User: The target is an acylphosphatase from the PVC group.

Target sequence: MEQREIFFSGMVQGVGFRYTTQRIAARYQVTGYVENLPDGRVHLVVEGDPQEIDRFVSEIYQHLGGFIRSADVNRGPATQKFQRFSIRYGGT

Starting nanobody: EVQLLESGGGLVQPGGSLRLSCAASGFTFSSYNMSWVRQAPGKGPEWVSGISAVGIIRYYARSVKGRFTISRDNSKNTLYLQMNSLRAEDTAVYYCARPKGTPDFGSTVESLKYRGQGTLVTVSS

Predicted structure:
Amino acid sequence: MEQREIFFSGMVQGVGFRYTTQRIAARYQVTGYVENLPDGRVHLVVEGDPQEIDRFVSEIYQHLGGFIRSADVNRGPATQKFQRFSIRYGGT
Amino acid sequence: EVQLLESGGGLVQPGGSLRLSCAASGFTFSSYNMSWVRQAPGKGPEWVSGISAVGIIRYYARSVKGRFTISRDNSKNTLYLQMNSLRAEDTAVYYCARPKGTPDFGSTVESLKYRGQGTLVTVSS
């Protein structure tokens, strides 16, 4: 079980990024959340088996790659504090 | 043949900064994801950071989050690691590393086929 914390930069807000990510996550064995940040980035925290997260992220790029200029990914052990994958509305 | 040559290591005080470089040859550098791996004295190797072939996706171990920045210049066949806010636990030999195949991210030590001879970073008062 791994946690990945991903910061997506680019034209990523206002394009259905969070909704699309949540829909994709429903097809994978992953938990966590996605949110907009005040600085214009999208913040994704995802937990699961590393191979499952790879497939999940690959599908994100298939659907949303045209909006993504760059990404920063932090990797570590899963916290296991998430029961599902959700959208958080704490940012813009 | 694949060749990777690390440089830029040295002795630095806690809180200091270093920039490591890795000169790559013997393969199409721009086609491969690249990584940095480190090995502290008496410990096993630890994956530190990775970067996609084009350079737009950057990966970091949690232990270096916010302190290290990976980058690459594909026109110069060079991989970089900017290390800031260095701590004693960052003391290690640092290796530039490449996975076996082009679709491989090489984001674990076990998936990295090639590495250089390393450059020593010592963080000490």

All structures and binding outcomes here are computed predictions, not measurements.

In the first trial, is the nanobody's S107→T variant predicted to be a poorer binder than the starting design?

Expert: Yes, it is predicted to be poorer. S107, in CDR3, makes a backbone hydrogen bond to target R75. Threonine keeps the hydroxyl and adds a methyl, but the variant has no reliable pose to show why it suffers.

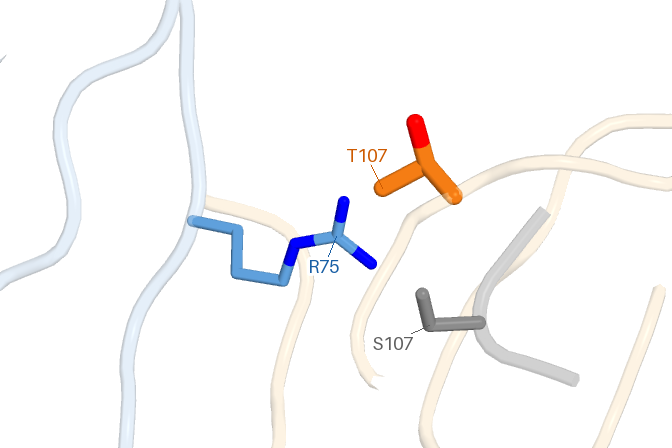
S107→T is overlaid on the earlier pose near target R75, with the old side chain gray, the new one orange and target residues blue. Only one of the repeated predictions is pictured each time, with dashes for its possible hydrogen bonds; the description keeps to bonds found in a majority of the models.

User: What's I57→H/Y59→D likely to do to binding?

Expert: Likely diminish it greatly. In CDR2, I57 rests against target Y61, and Y59 against target V73. The variant cannot be placed with confidence. More polar side chains may suit these hydrophobic contacts poorly, though neither substitution can be blamed alone.

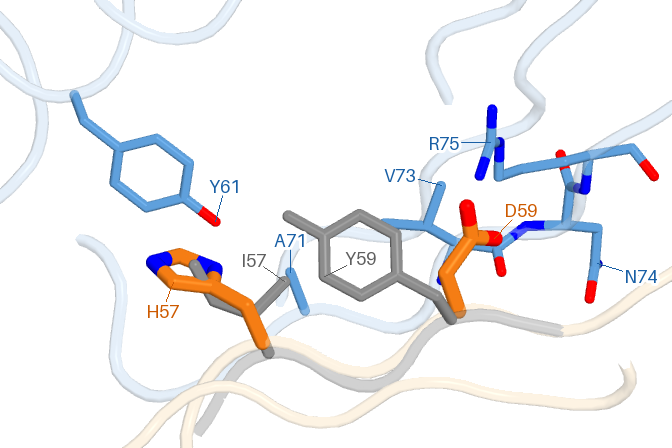
I57→H/Y59→D is overlaid near target Y61, V73 and R75.

User: Is R58→L/Y59→L worth synthesizing if my goal is tighter predicted binding?

Expert: No, it is expected to bind far worse. Binder R58 forms a salt bridge with target D72 and backbone hydrogen bonds with target A71 and V73. The leucines remove both its charge and the neighboring aromatic ring, which may explain why no convincing pose emerges.

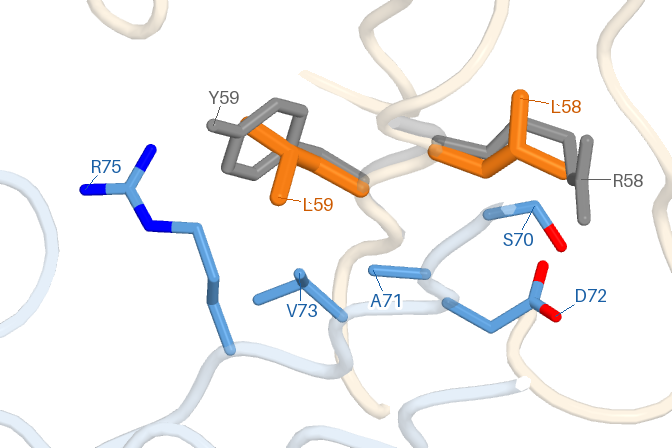
R58→L/Y59→L is overlaid near target A71, D72 and V73.

User: Compare I56→Q/R58→D with the starting design: which is expected to bind more tightly?

Expert: The starting design, by a wide predicted margin. Binder I56 lies against target S70 and pairs its backbone with target A71. The variant's placement is uncertain, but glutamine adds polarity there, and aspartate at 58 could repel target D72.

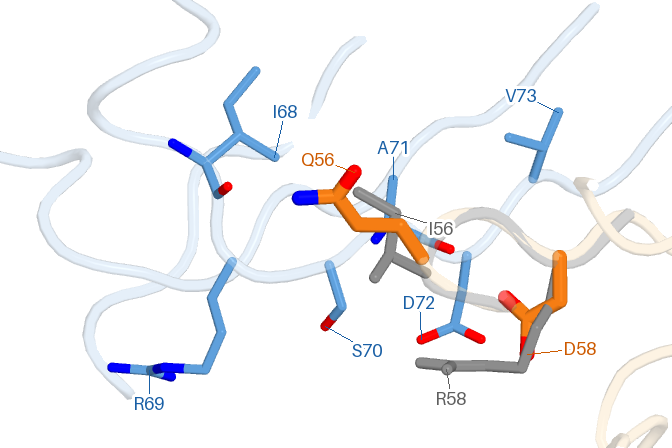
I56→Q/R58→D is overlaid near target S70, A71 and D72.

User: Is I57→W modelled as a poorer binder than the starting design?

Expert: Yes, far poorer in the prediction. Isoleucine fits against target Y61, whereas tryptophan yields no dependable pose. Its double ring may be too bulky for that space.

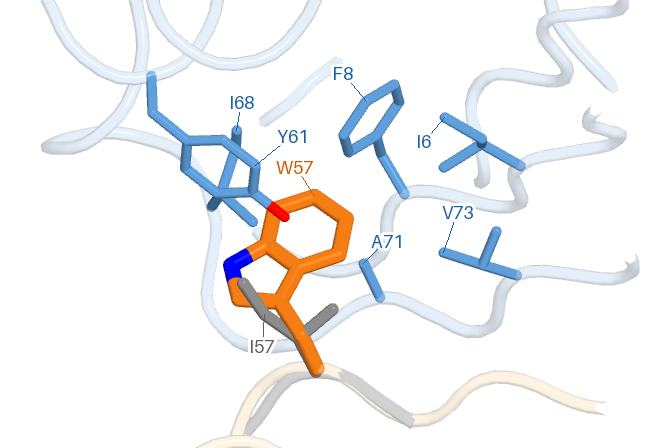
I57→W is overlaid near target F8, Y61, I68 and V73.

User: What's I56→L likely to do to binding?

Expert: Likely enhance it, making this the best design so far. Leucine keeps the packing against target S70 and the backbone bond to target A71, while binder R62 loses its contact with target G76. Branching farther from the backbone may fit more comfortably, but the contacts don't explain the gain.

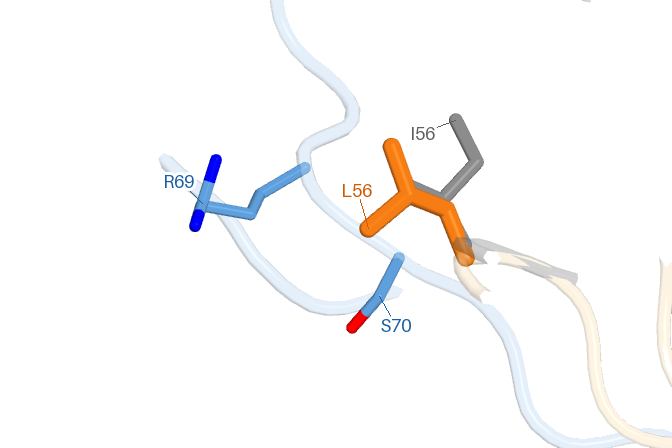
I56→L is shown beside target R69 and S70.

User: With L56 carried forward, is S107→L worth synthesizing for tighter predicted binding?

Expert: No, on this design it is computed to bind far worse. Serine hydrogen-bonds to target R75, and the leucine variant has no trustworthy pose. Losing the hydroxyl may matter in this setting, though the cause is unclear.

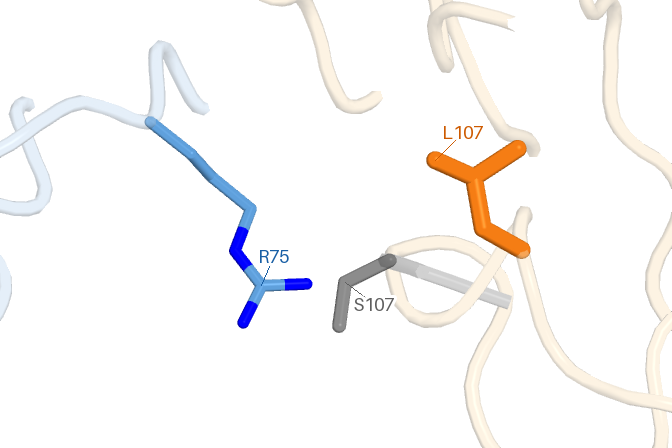
S107→L is overlaid near target R75.

User: Which is expected to bind more tightly, R58→L or the best design so far?

Expert: The best design so far is predicted to bind much more tightly. Leucine could in principle keep the backbone bonds to target A71 and V73, but it cannot form a salt bridge with target D72. The pose becomes uncertain, suggesting that the arginine side chain itself matters.

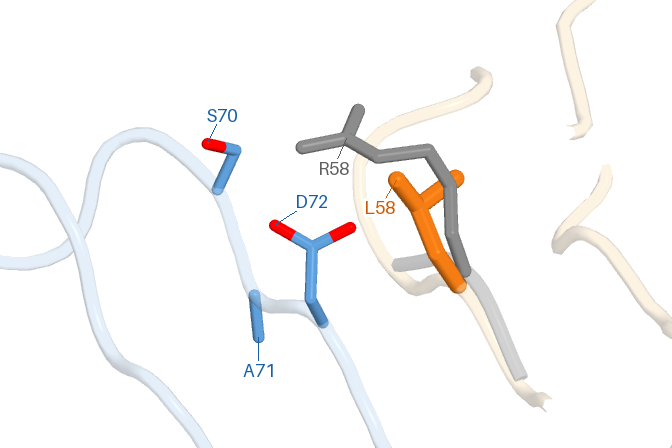
R58→L is overlaid near target S70, A71 and D72.

User: Is Y59→I predicted to be a poorer binder than the best design so far?

Expert: Yes, it is expected to be much poorer. In this design, tyrosine lies against both target V73 and R75. Isoleucine gives no settled pose, perhaps because a short, branched side chain cannot cover the same surface as a flat ring.

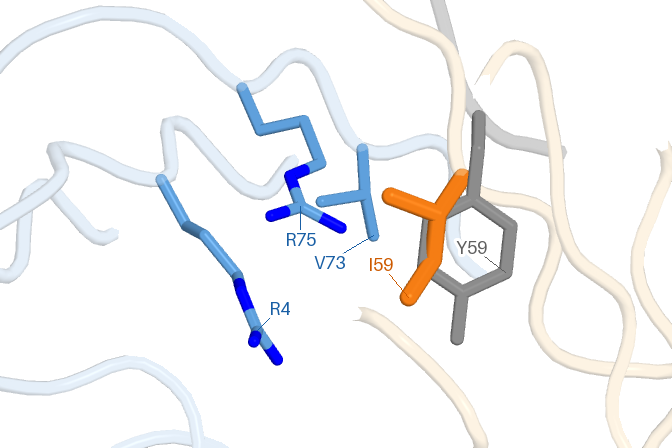
Y59→I is shown with target R4, V73 and R75.

User: What's V54→D/F105→K likely to do to binding?

Expert: Likely diminish it sharply. Neither V54 in CDR2 nor F105 in CDR3 consistently touches the target, so lost contacts don't explain why the variant cannot be placed reliably. An indirect effect on the binder's loops is possible.

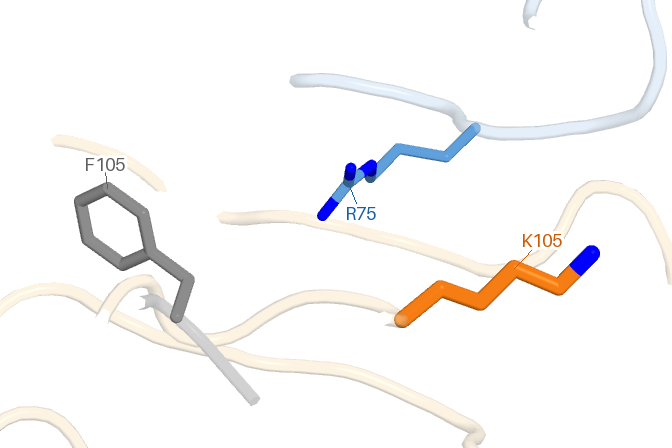
F105→K is overlaid near target R75.

User: Is I57→F worth synthesizing, judging by its predicted binding?

Expert: No, it is expected to bind much worse. Binder I57 now only grazes target Y61, A71 and V73, yet phenylalanine leaves the pose unresolved. As with tryptophan, a ring may crowd this spot, so light contact need not mean spare room.

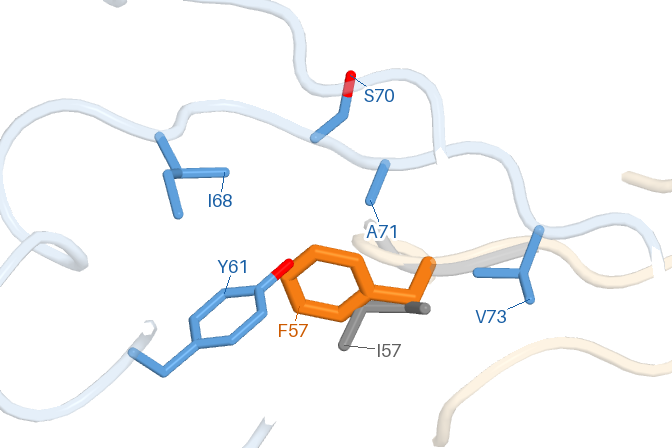
I57→F is overlaid near target Y61, A71 and V73.

User: Compare L56→F/S107→R with the best design so far: which is predicted to bind more tightly?

Expert: The best design so far, by a large computed margin. Its L56 contacts target S70 and A71, and its S107 hydrogen-bonds to target R75, while the variant has no clear placement. Phenylalanine might be too large, or arginine might repel target R75, but this trial cannot separate the two.

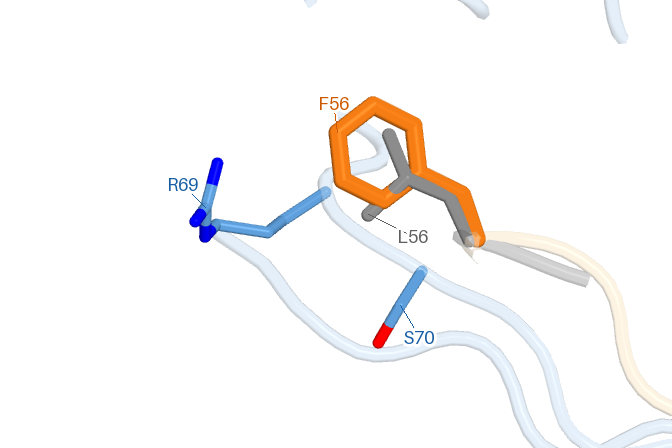
L56→F is overlaid near target R69 and S70.

User: Is R58→K expected to be a poorer binder than the best design so far?

Expert: Yes, it is modelled as far poorer. Lysine keeps the positive charge, yet no credible pose results. The salt bridge with target D72 may depend on arginine's longer reach and its flat guanidinium group, which can donate several hydrogen bonds.

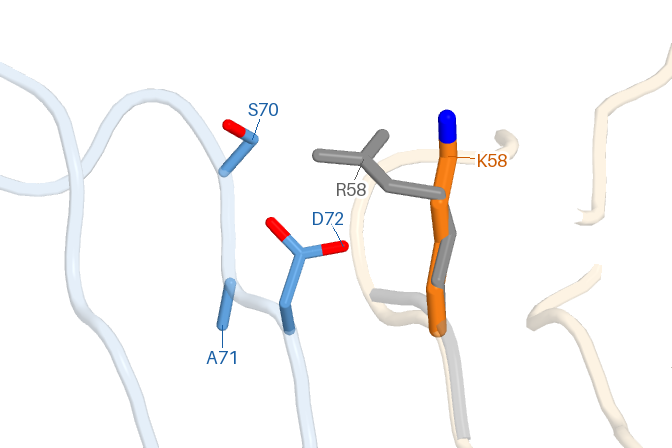
R58→K is overlaid near target S70, A71 and D72.

User: What's V54→D alone likely to do to binding?

Expert: Likely enhance it, so D54 joins L56 in the best design so far. Neither valine nor aspartate makes a lasting target contact, leaving the gain unexplained. The result does implicate F105→K in the earlier pair's loss, since that is the only difference between the two variants.

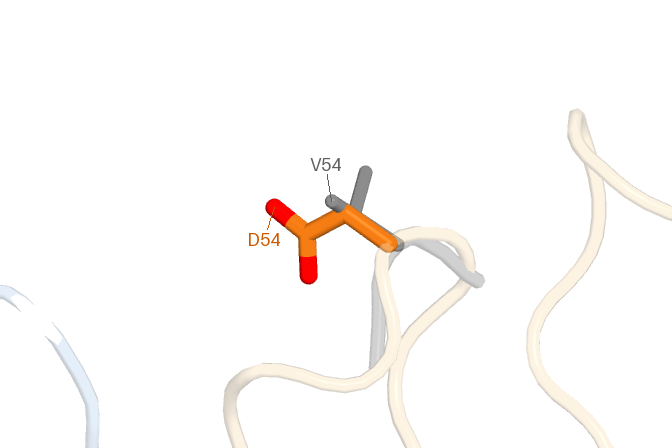
V54→D is shown with no target residue close enough to draw.

User: Is S107→L/K113→S worth synthesizing for tighter predicted binding?

Expert: Yes, it is predicted to bind better, and both substitutions are kept. In the D54 design, S107 has no persistent target contact, whereas L107 makes a backbone hydrogen bond to target R75. Binder position 113, also in CDR3, has no regular contact before or after. S107→L fared badly earlier, so its effect seems to depend on D54, S113 or both.

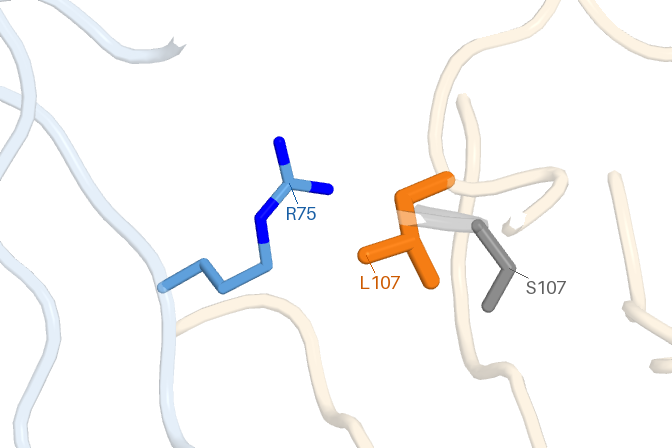
S107→L is shown near target R75, with the old binder laid onto the new pose.

User: Which is predicted to bind more tightly, I57→V/R58→L or the best design so far?

Expert: The best design so far is expected to bind far more tightly. Valine trims a side chain that brushes target Y61, A71 and V73, while leucine gives up the salt bridge to target D72, and the pose is unreliable. R58→L was damaging alone, making it the likelier cause.

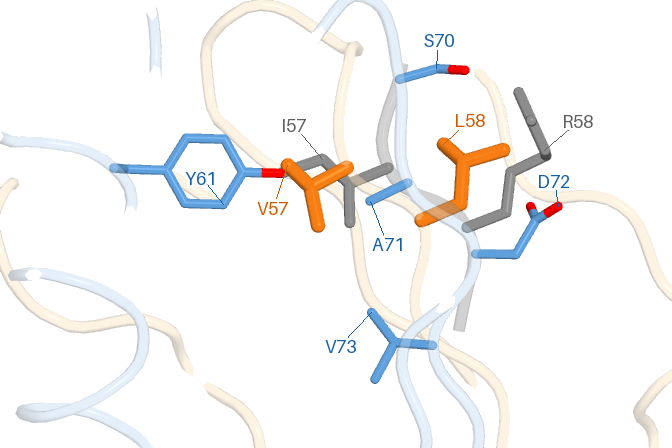
I57→V/R58→L is shown with target Y61, D72 and V73.

User: Is N33→G modelled as a poorer binder than the best design so far?

Expert: Yes, it is predicted to be far poorer. This CDR1 position has no stable target contact with either residue, so the contacts offer no explanation. Glycine's flexibility might loosen the binder's own structure.

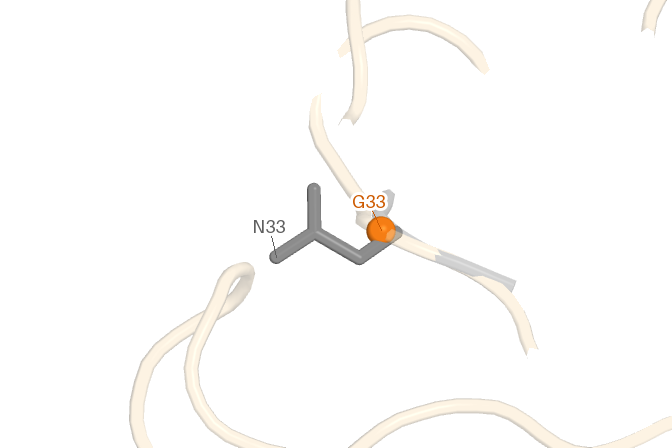
N33→G is shown with no target residue near enough to draw.

User: Which design is best overall, and what does this target want from a binder?

Expert: The best carries V54→D/I56→L/S107→L/K113→S. It is predicted to bind far better than the start, with a confidently modelled interface.

Final sequence: EVQLLESGGGLVQPGGSLRLSCAASGFTFSSYNMSWVRQAPGKGPEWVSGISADGLIRYYARSVKGRFTISRDNSKNTLYLQMNSLRAEDTAVYYCARPKGTPDFGLTVESLSYRGQGTLVTVSS

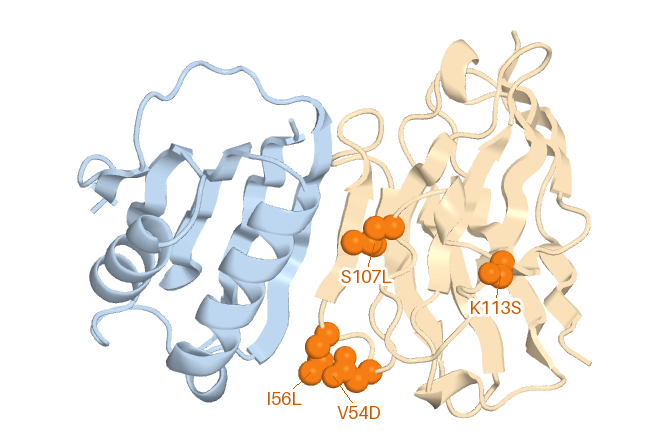
The whole final complex shows the target in pale blue and the binder in pale orange, with side chains that differ from the start as orange spheres.

The predictions favor backbone pairing along a target strand: binder L56, R58, Y60 and R62 hydrogen-bond to target A71, V73 and R75. In the binder's CDR2, they favor leucine at 56 against target S70, isoleucine over rings at 57, arginine at 58 for target D72, and tyrosine at 59 against target V73.

Framework side chains also take part, though no trial varies them. Binder W47 rests against target R75, binder R62 hydrogen-bonds to target Q3, and binder K65 forms a salt bridge with target E5 while touching target N74.

Elsewhere in the binder, the predictions favor aspartate at 54, and favor leucine at 107 only in the design that also has D54 and S113. They argue against bulk at 57, replacing R58 even with lysine, losing the ring at 59, lysine at 105 and glycine at 33.